# Side-chain swaps in a nanobody against a DUF2442 protein

The target was a DUF2442 domain-containing protein.

Target sequence: MDISAKSVTFHEDRMWVDLSDGRTLGIPLSWFPRLLEATPEQRQGFEIGSWGIHWEAIDEDISIAGLLAGRGDQTKRGRLVNAL

Starting nanobody sequence: EVQLVESGGGLVQPGGSLRLSCAASGFTISDYYMSWVRQAPGKGLEWIGRIEQDGGTNYNPSLKSLVTISRDNSKNTLYLQMNSLRAEDTATYYCARHFRNFDPGDYNLEALRYWGQGTTVTVSS

Computed backbone of the complex, before any changes:
Amino acid sequence: MDISAKSVTFHEDRMWVDLSDGRTLGIPLSWFPRLLEATPEQRQGFEIGSWGIHWEAIDEDISIAGLLAGRGDQTKRGRLVNAL
Amino acid sequence: EVQLVESGGGLVQPGGSLRLSCAASGFTISDYYMSWVRQAPGKGLEWIGRIEQDGGTNYNPSLKSLVTISRDNSKNTLYLQMNSLRAEDTATYYCARHFRNFDPGDYNLEALRYWGQGTTVTVSS
Repeated sequence: MDISAKSVTFHEDRMWVDLSDGRTLGIPLSWFPRLLEATPEQRQGFEIGSWGIHWEAIDEDISIAGLLAGRGDQTKRGRLVNAL
Repeated sequence: EVQLVESGGGLVQPGGSLRLSCAASGFTISDYYMSWVRQAPGKGLEWIGRIEQDGGTNYNPSLKSLVTISRDNSKNTLYLQMNSLRAEDTATYYCARHFRNFDPGDYNLEALRYWGQGTTVTVSS
């Protein structure tokens, strides 16, 4: 029962992800500092794969399973920022 | 650009030992969860183990006594030490970086984003 992204859009301070099961997730950009700091052009430069979404230009990679579990960036820098 | 390059594979006799290297570029390996994975000829992927940002390690229980994962942060390089090798350890070995929002409770193989090209280990007498 794999759930994948079908589309990704950006509105206000959120990333909106439409899922293959019909749900839509509204994810705060602050969960992913590289997306937060990215230009609109960089945010649009994503590729949707089987397990996640990837932004080559800013080296961002987000798993759908992680989003469904309510997780933002778990890297060393990302954890420090999100703890504020 | 993110790159992972495995090396150190080759032919080894049963009972032998081998250390594989994974040189990373384009990112700092100590900021991420990193794993080793292998694929034997004609078989599926098998997760070997993971090293965490703080240096802690976790292993596939079936391989735990045979392998050790380590890291040299000054060289941005991940290592896999393998001992007491058997013919069934013949495989292509990959290092891989987990998704940015990975957690150890996730499915290990499905949570891997970047993969190296692999290095082949052949265990044969």

Every structure and every effect on binding here was computed, and none was measured.

## The middle of CDR3

We began with two swaps in the binder's CDR3 loop, F99R and N101G, and computed binding went down sharply. Phe99 had rested against target residues including Trp51 and Ile62, while Asn101 had hydrogen-bonded to the target's Ser63. The variant could not be placed reliably on the target, and this step alone could not divide the blame.

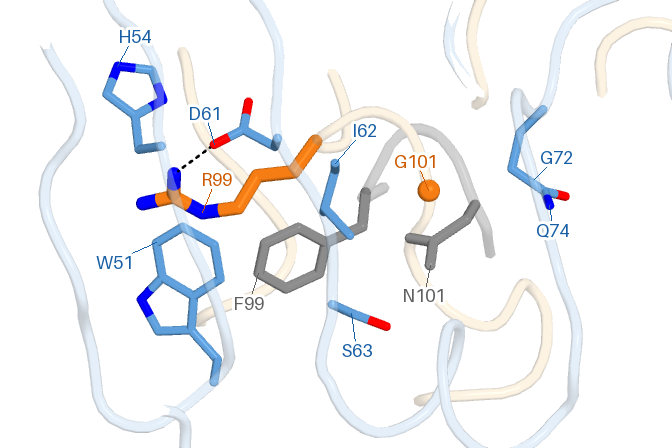
The binder's F99R and N101G swaps, old side chains in gray and new in orange, with target residues including Trp51, Ile62 and Ser63 in blue. The close-ups each come from a single predicted structure, whose polar contacts are dashed; the text counts only contacts that most of the models share.

The next step took N101G by itself, and it too ranked far lower than the start. The asparagine had nestled among the target's Phe32, Ile62, Ser63, Arg71 and Gly72. Again no dependable complex emerged. Glycine has no side chain to fill that space or make those hydrogen bonds, and it may also have loosened the loop.

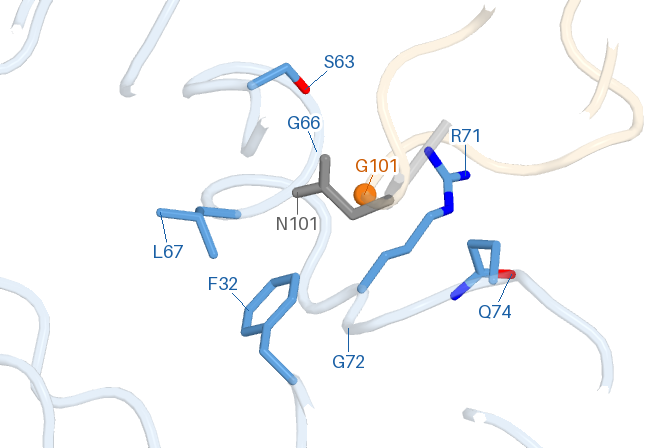
N101G in the binder, with the target's Phe32, Ser63, Arg71 and Gly72.

Then came R100L with A111Q, both in CDR3, and the pair came out ahead in the prediction. Leu100 gave up arginine's salt bridges to the target's Asp59, Glu60 and Asp61, but kept the backbone hydrogen bonds to Asp61 and Gln74 and put no positive charge beside Arg34. Gln111 only grazed the target's Arg71, where alanine had made no lasting contact. Neither swap could claim the credit alone. Both entered the parent sequence, meaning the best design so far, on which the next step was built.

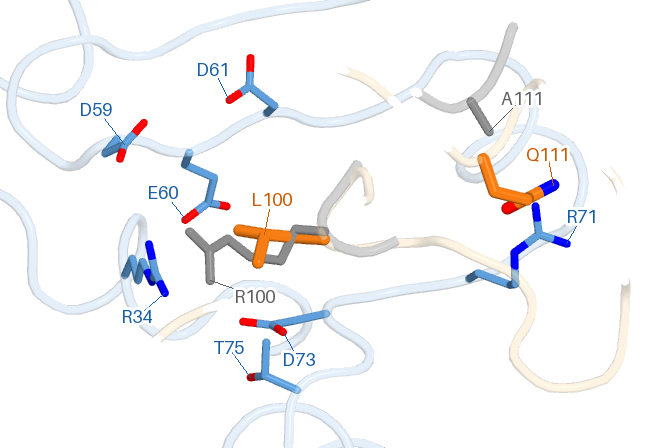
The binder's R100L and A111Q, with target residues including Arg34, Glu60, Asp61 and Arg71.

## CDR2 and the target's basic helix

With Q53D, in CDR2, computed binding went up. Like the glutamine before it, Asp53 lay against the target's Thr75 and hydrogen-bonded to the backbone of Lys76. Elsewhere, the binder's Asp54 gained a salt bridge to target Arg79, and the binder's Phe102 a backbone hydrogen bond to target Arg71. A negative charge plausibly suited this target helix, which carries Lys76, Arg77 and Arg79. The swap was carried forward.

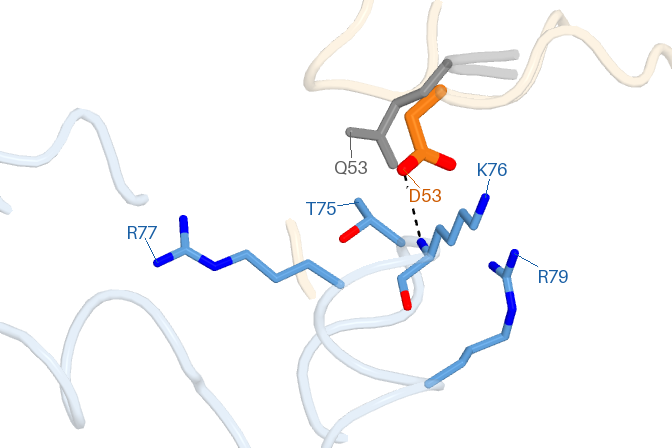
Q53D in the binder, beside the target's Thr75, Lys76, Arg77 and Arg79.

## CDR3 along the target's acidic strand

Back in CDR3, F99R on its own fell far behind the parent sequence in the prediction. Arg99 still touched the target's Trp51 and Ser63 and formed a salt bridge with Asp61, but it lost phenylalanine's contact with Ile62. Meanwhile the binder's Arg97 and Tyr114 lost their own bonds to that same aspartate. The new charge seems to have displaced existing partners, at a spot better suited to an aromatic ring.

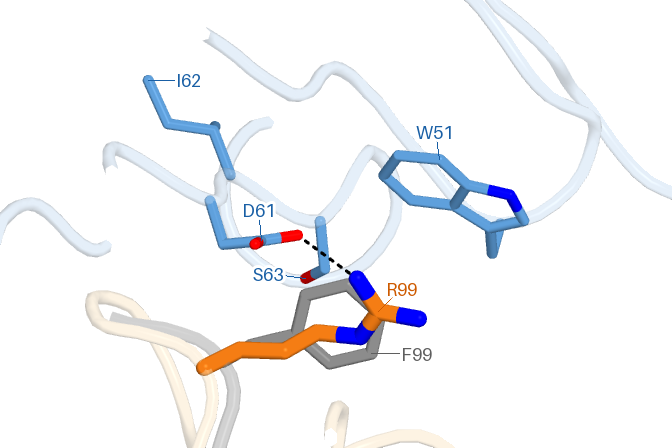
The binder's F99R, with the target's Trp51, Asp61, Ile62 and Ser63.

One position along, L100R restored the starting arginine, and the design ranked higher. Leucine had merely rested against the target's Glu60 and Asp73, whereas arginine formed salt bridges with both and also reached Phe32. The target's Arg34 was still close, but it now paired with the binder's Asp31, which may have eased the repulsion. Arg100 joined the parent sequence. In hindsight, the earlier gain may have owed more to Gln111 than to leucine, though A111Q was never tested alone and its faint contact offered no explanation.

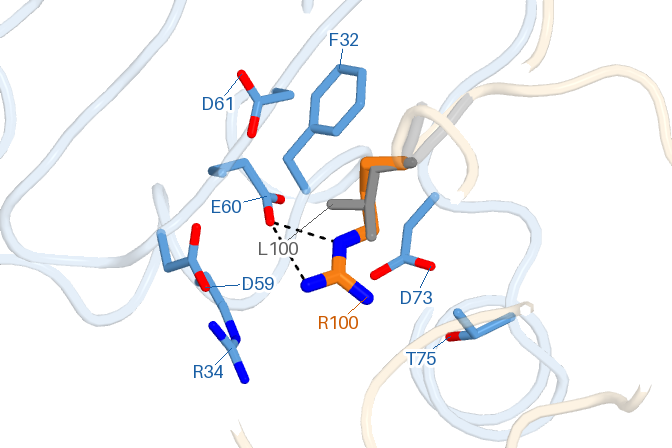
L100R in the binder, among the target's Phe32, Arg34, Glu60 and Asp73.

Reversing that charge with R100E sent computed binding down. Glu100 kept the backbone hydrogen bonds and made a salt bridge with the target's Arg34. However, it lost the bridges to Glu60 and Asp73 and brought a negative charge close to Glu60 and Asp61. One favorable pairing apparently could not offset a mostly acidic neighborhood, so arginine stayed.

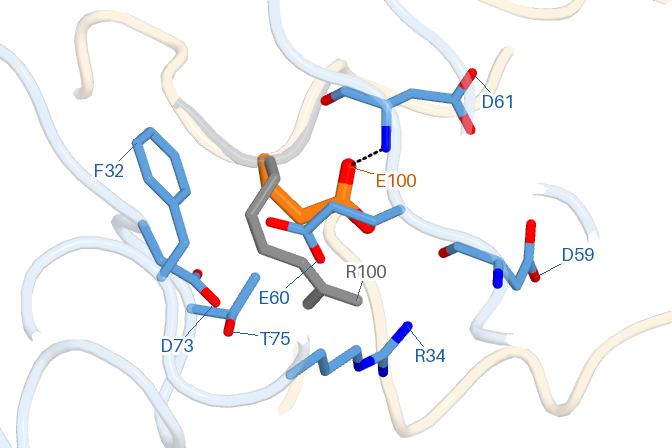
The binder's R100E, with the target's Arg34, Glu60, Asp61 and Asp73.

The N101D swap left the ranking about where it was. Aspartate has nearly the shape of asparagine, and it occupied the same pocket, kept the hydrogen bonds to the target's Ser63 and added one to the backbone of Leu67. This suggested that size and hydrogen bonding mattered more here than charge. The parent sequence kept Asn101.

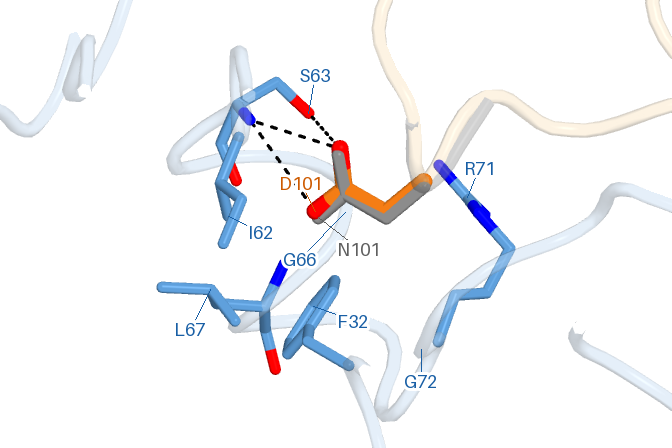
N101D in the binder, with the target's Phe32, Ser63, Leu67 and Arg71.

## Across the three loops

Over in CDR1, G26L made no real difference to computed binding. Glycine had only brushed the target's Asp59, and leucine did no more. At the rim of the interface, the larger side chain probably had little to grip or to disturb. It was not carried forward.

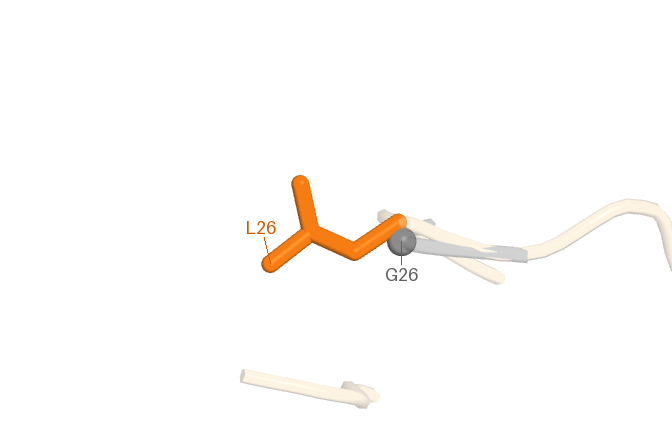
The binder's G26L, with no target residue near enough to be drawn.

N101G then returned, this time in the CDR3 of the updated parent sequence, and ranked lower. Now there was a complex to inspect. Gly101 made just a backbone hydrogen bond to the target's Ser63, and asparagine's packing against Phe32, Ile62, Gly66, Arg71 and Gly72 was gone. The binder's Phe102 also lost its hold on target Arg71, as though emptying the pocket had unsettled the neighboring backbone.

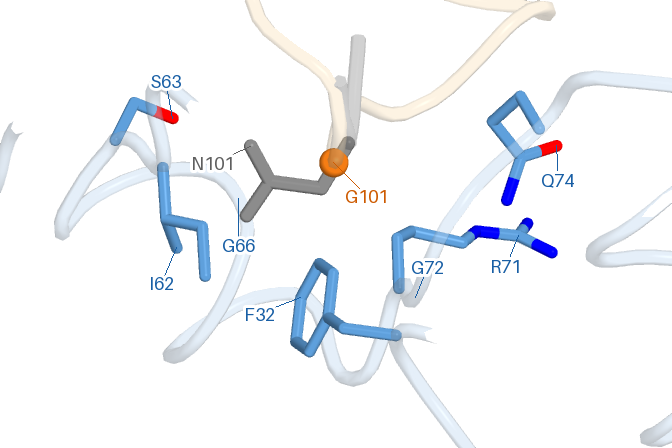
N101G in the binder, with the target's Phe32, Ile62, Ser63 and Gly66.

The following step combined G26A in CDR1 with D53L in CDR2, and it came out behind in the prediction. Ala26, like glycine, scarcely met the target. Leu53 stayed against the target's Thr75 but lost aspartate's hydrogen bonds to the backbone of Lys76 and Arg77. Putting a nonpolar group beside that basic helix was the likelier cause, although the two swaps were not tested separately.

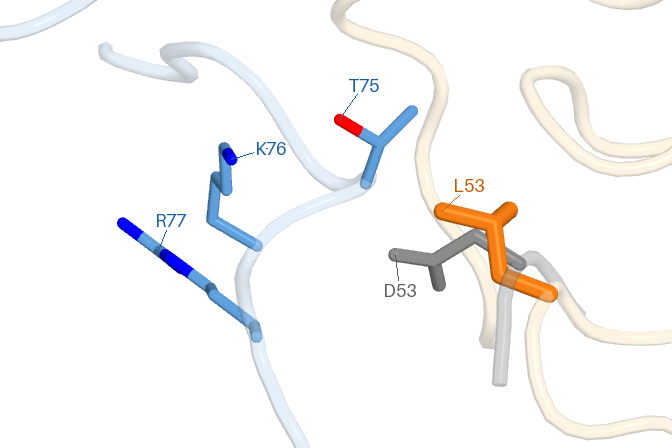
The binder's D53L, beside the target's Thr75, Lys76 and Arg77.

## CDR3 between the target's strand and loop

Computed binding also went down with R100S. Serine preserved the backbone hydrogen bonds to the target's Asp61 and Gln74 and hydrogen-bonded to Glu60, but the salt bridges and the contact with Phe32 disappeared. Every residue tried at position 100 kept that backbone pairing, so arginine's advantage most likely lay in its reach and positive charge.

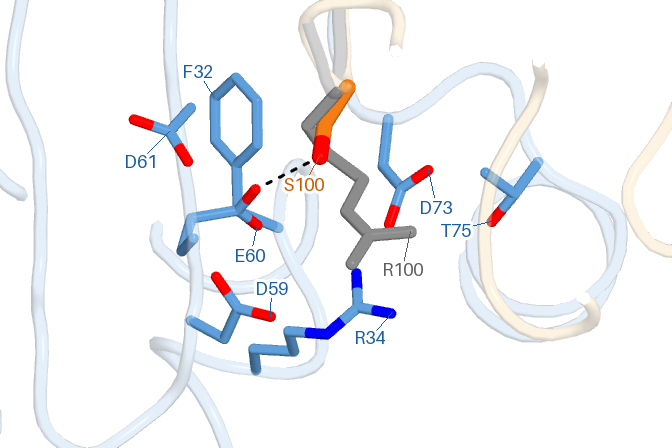
R100S in the binder, with the target's Phe32, Glu60, Asp61 and Asp73.

With F102R, the design ranked far lower. Phenylalanine had lain against the target's Gln74, its backbone bonded to Arg71, and arginine traded both for a contact with Ser63. The effects spread, as the binder's Phe99 came away from target Ile62 and its Arg100 stopped packing against target Phe32 and Glu60. A positive charge near Arg71 may have changed how the loop was seated.

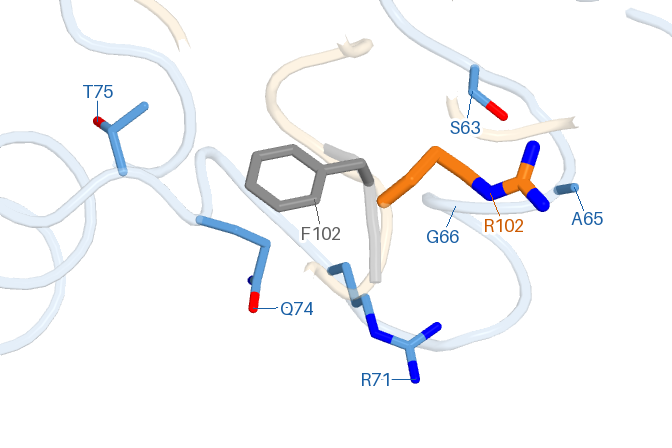
The binder's F102R, with target residues including Ser63, Arg71 and Gln74.

Next was N101L, and computed binding dropped steeply. No reliable arrangement of the two proteins emerged, so there were no new contacts to read. Leucine is close to asparagine in size, but its side chain cannot hydrogen-bond to the target's Ser63. Filling the pocket, it seemed, was not enough.

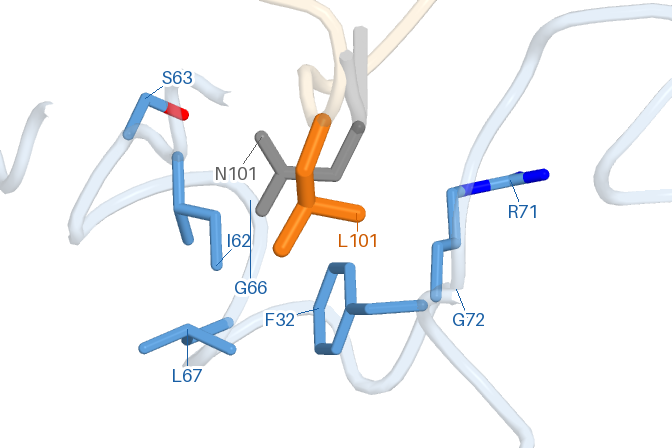
N101L in the binder, with the target's Phe32, Ile62, Ser63 and Leu67.

At the same position, N101W finished far behind in the prediction. Tryptophan did hydrogen-bond to the target's Ser63 and touched Gly66 and Arg71, but it lacked asparagine's contacts with Phe32, Ile62 and Gly72. The binder's Phe99 and Arg100 lost their packing on target Ile62 and Phe32, respectively. The ring was probably too bulky to settle where asparagine had.

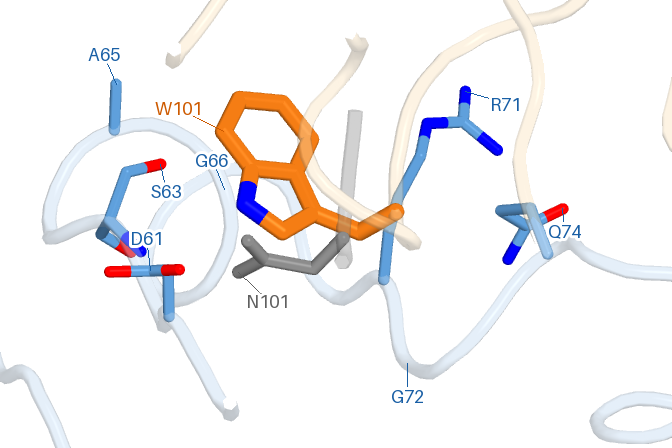
The binder's N101W, with the target's Ser63, Gly66, Arg71 and Gly72.

## The base of CDR3, and CDR1

Near the end of CDR3, R113Y ranked lower than the parent sequence. Tyrosine kept arginine's packing against the target's Trp51 and Asp61 and even added His54, but it could not form the salt bridge to Asp61. Next door, the binder's Tyr114 lost its hydrogen bonds to target His54 and Asp61. The extra packing appeared to be worth less than the polar network it disrupted.

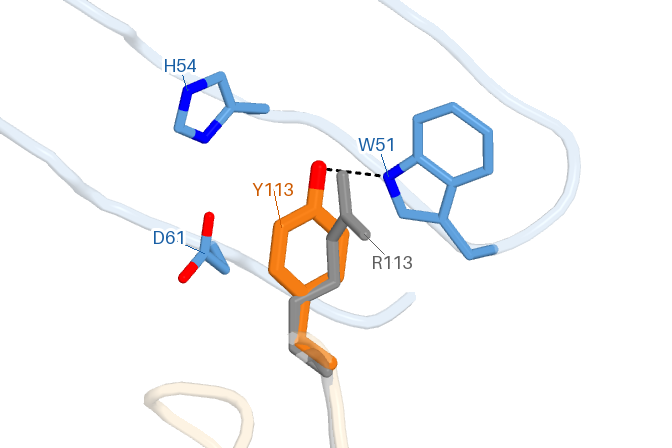
R113Y in the binder, beside the target's Trp51, His54 and Asp61.

In CDR1, Y33D came out roughly level in the prediction. Tyrosine had leaned on the target's Thr75, while the shorter aspartate hardly reached Gln74 or Thr75. Perhaps the ring contributed little, or perhaps a negative charge near the basic helix made up for its loss. The parent sequence stayed as it was.

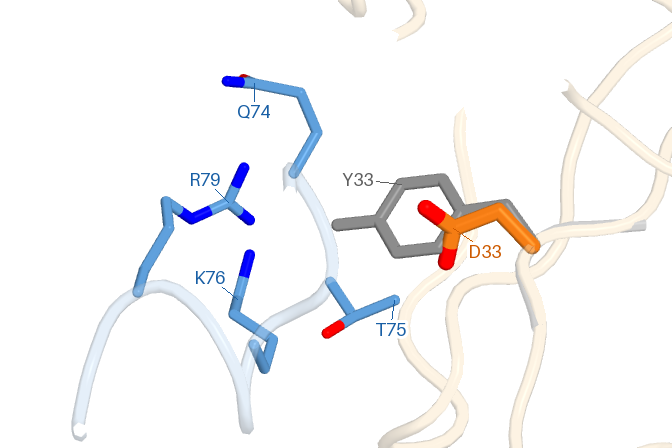
The binder's Y33D, with the target's Gln74, Thr75, Lys76 and Arg79.

## The whole interface

The best design overall was the parent sequence reached with L100R, and it ranked far higher than the start. Because position 100 had returned to arginine, it differed from the start only by Q53D and A111Q.

Final nanobody sequence: EVQLVESGGGLVQPGGSLRLSCAASGFTISDYYMSWVRQAPGKGLEWIGRIEDDGGTNYNPSLKSLVTISRDNSKNTLYLQMNSLRAEDTATYYCARHFRNFDPGDYNLEQLRYWGQGTTVTVSS

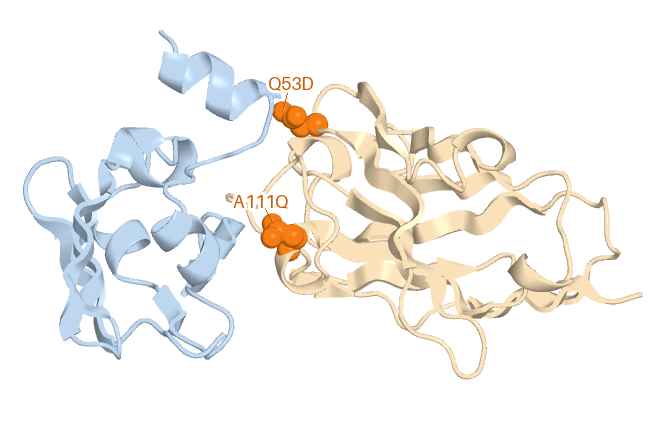
The whole final complex, with the target in pale blue, the binder in pale orange and the side chains that differ from the start as orange spheres.

So what did this target want from a binder? Above all, the predictions favored a particular run of CDR3 side chains. They preferred aromatic Phe99 against the target's Trp51 and Ile62, and long, positive Arg100 between its Glu60 and Asp73. Position 101 called for a compact hydrogen-bonding residue, asparagine or aspartate, facing target Ser63, followed by Phe102 against target Gln74. Around that core, the predictions favored Arg113 paired with the target's Asp61, and acidic Asp53 beside its basic helix. Binder positions 26 and 33 tolerated the single swaps tried, and the role of Gln111 remained uncertain.

The choices to avoid, by the same predictions, were arginine at 99 or 102, glycine or a large nonpolar residue at 101, loss of the positive charge at 100 or 113, and probably a nonpolar residue at 53.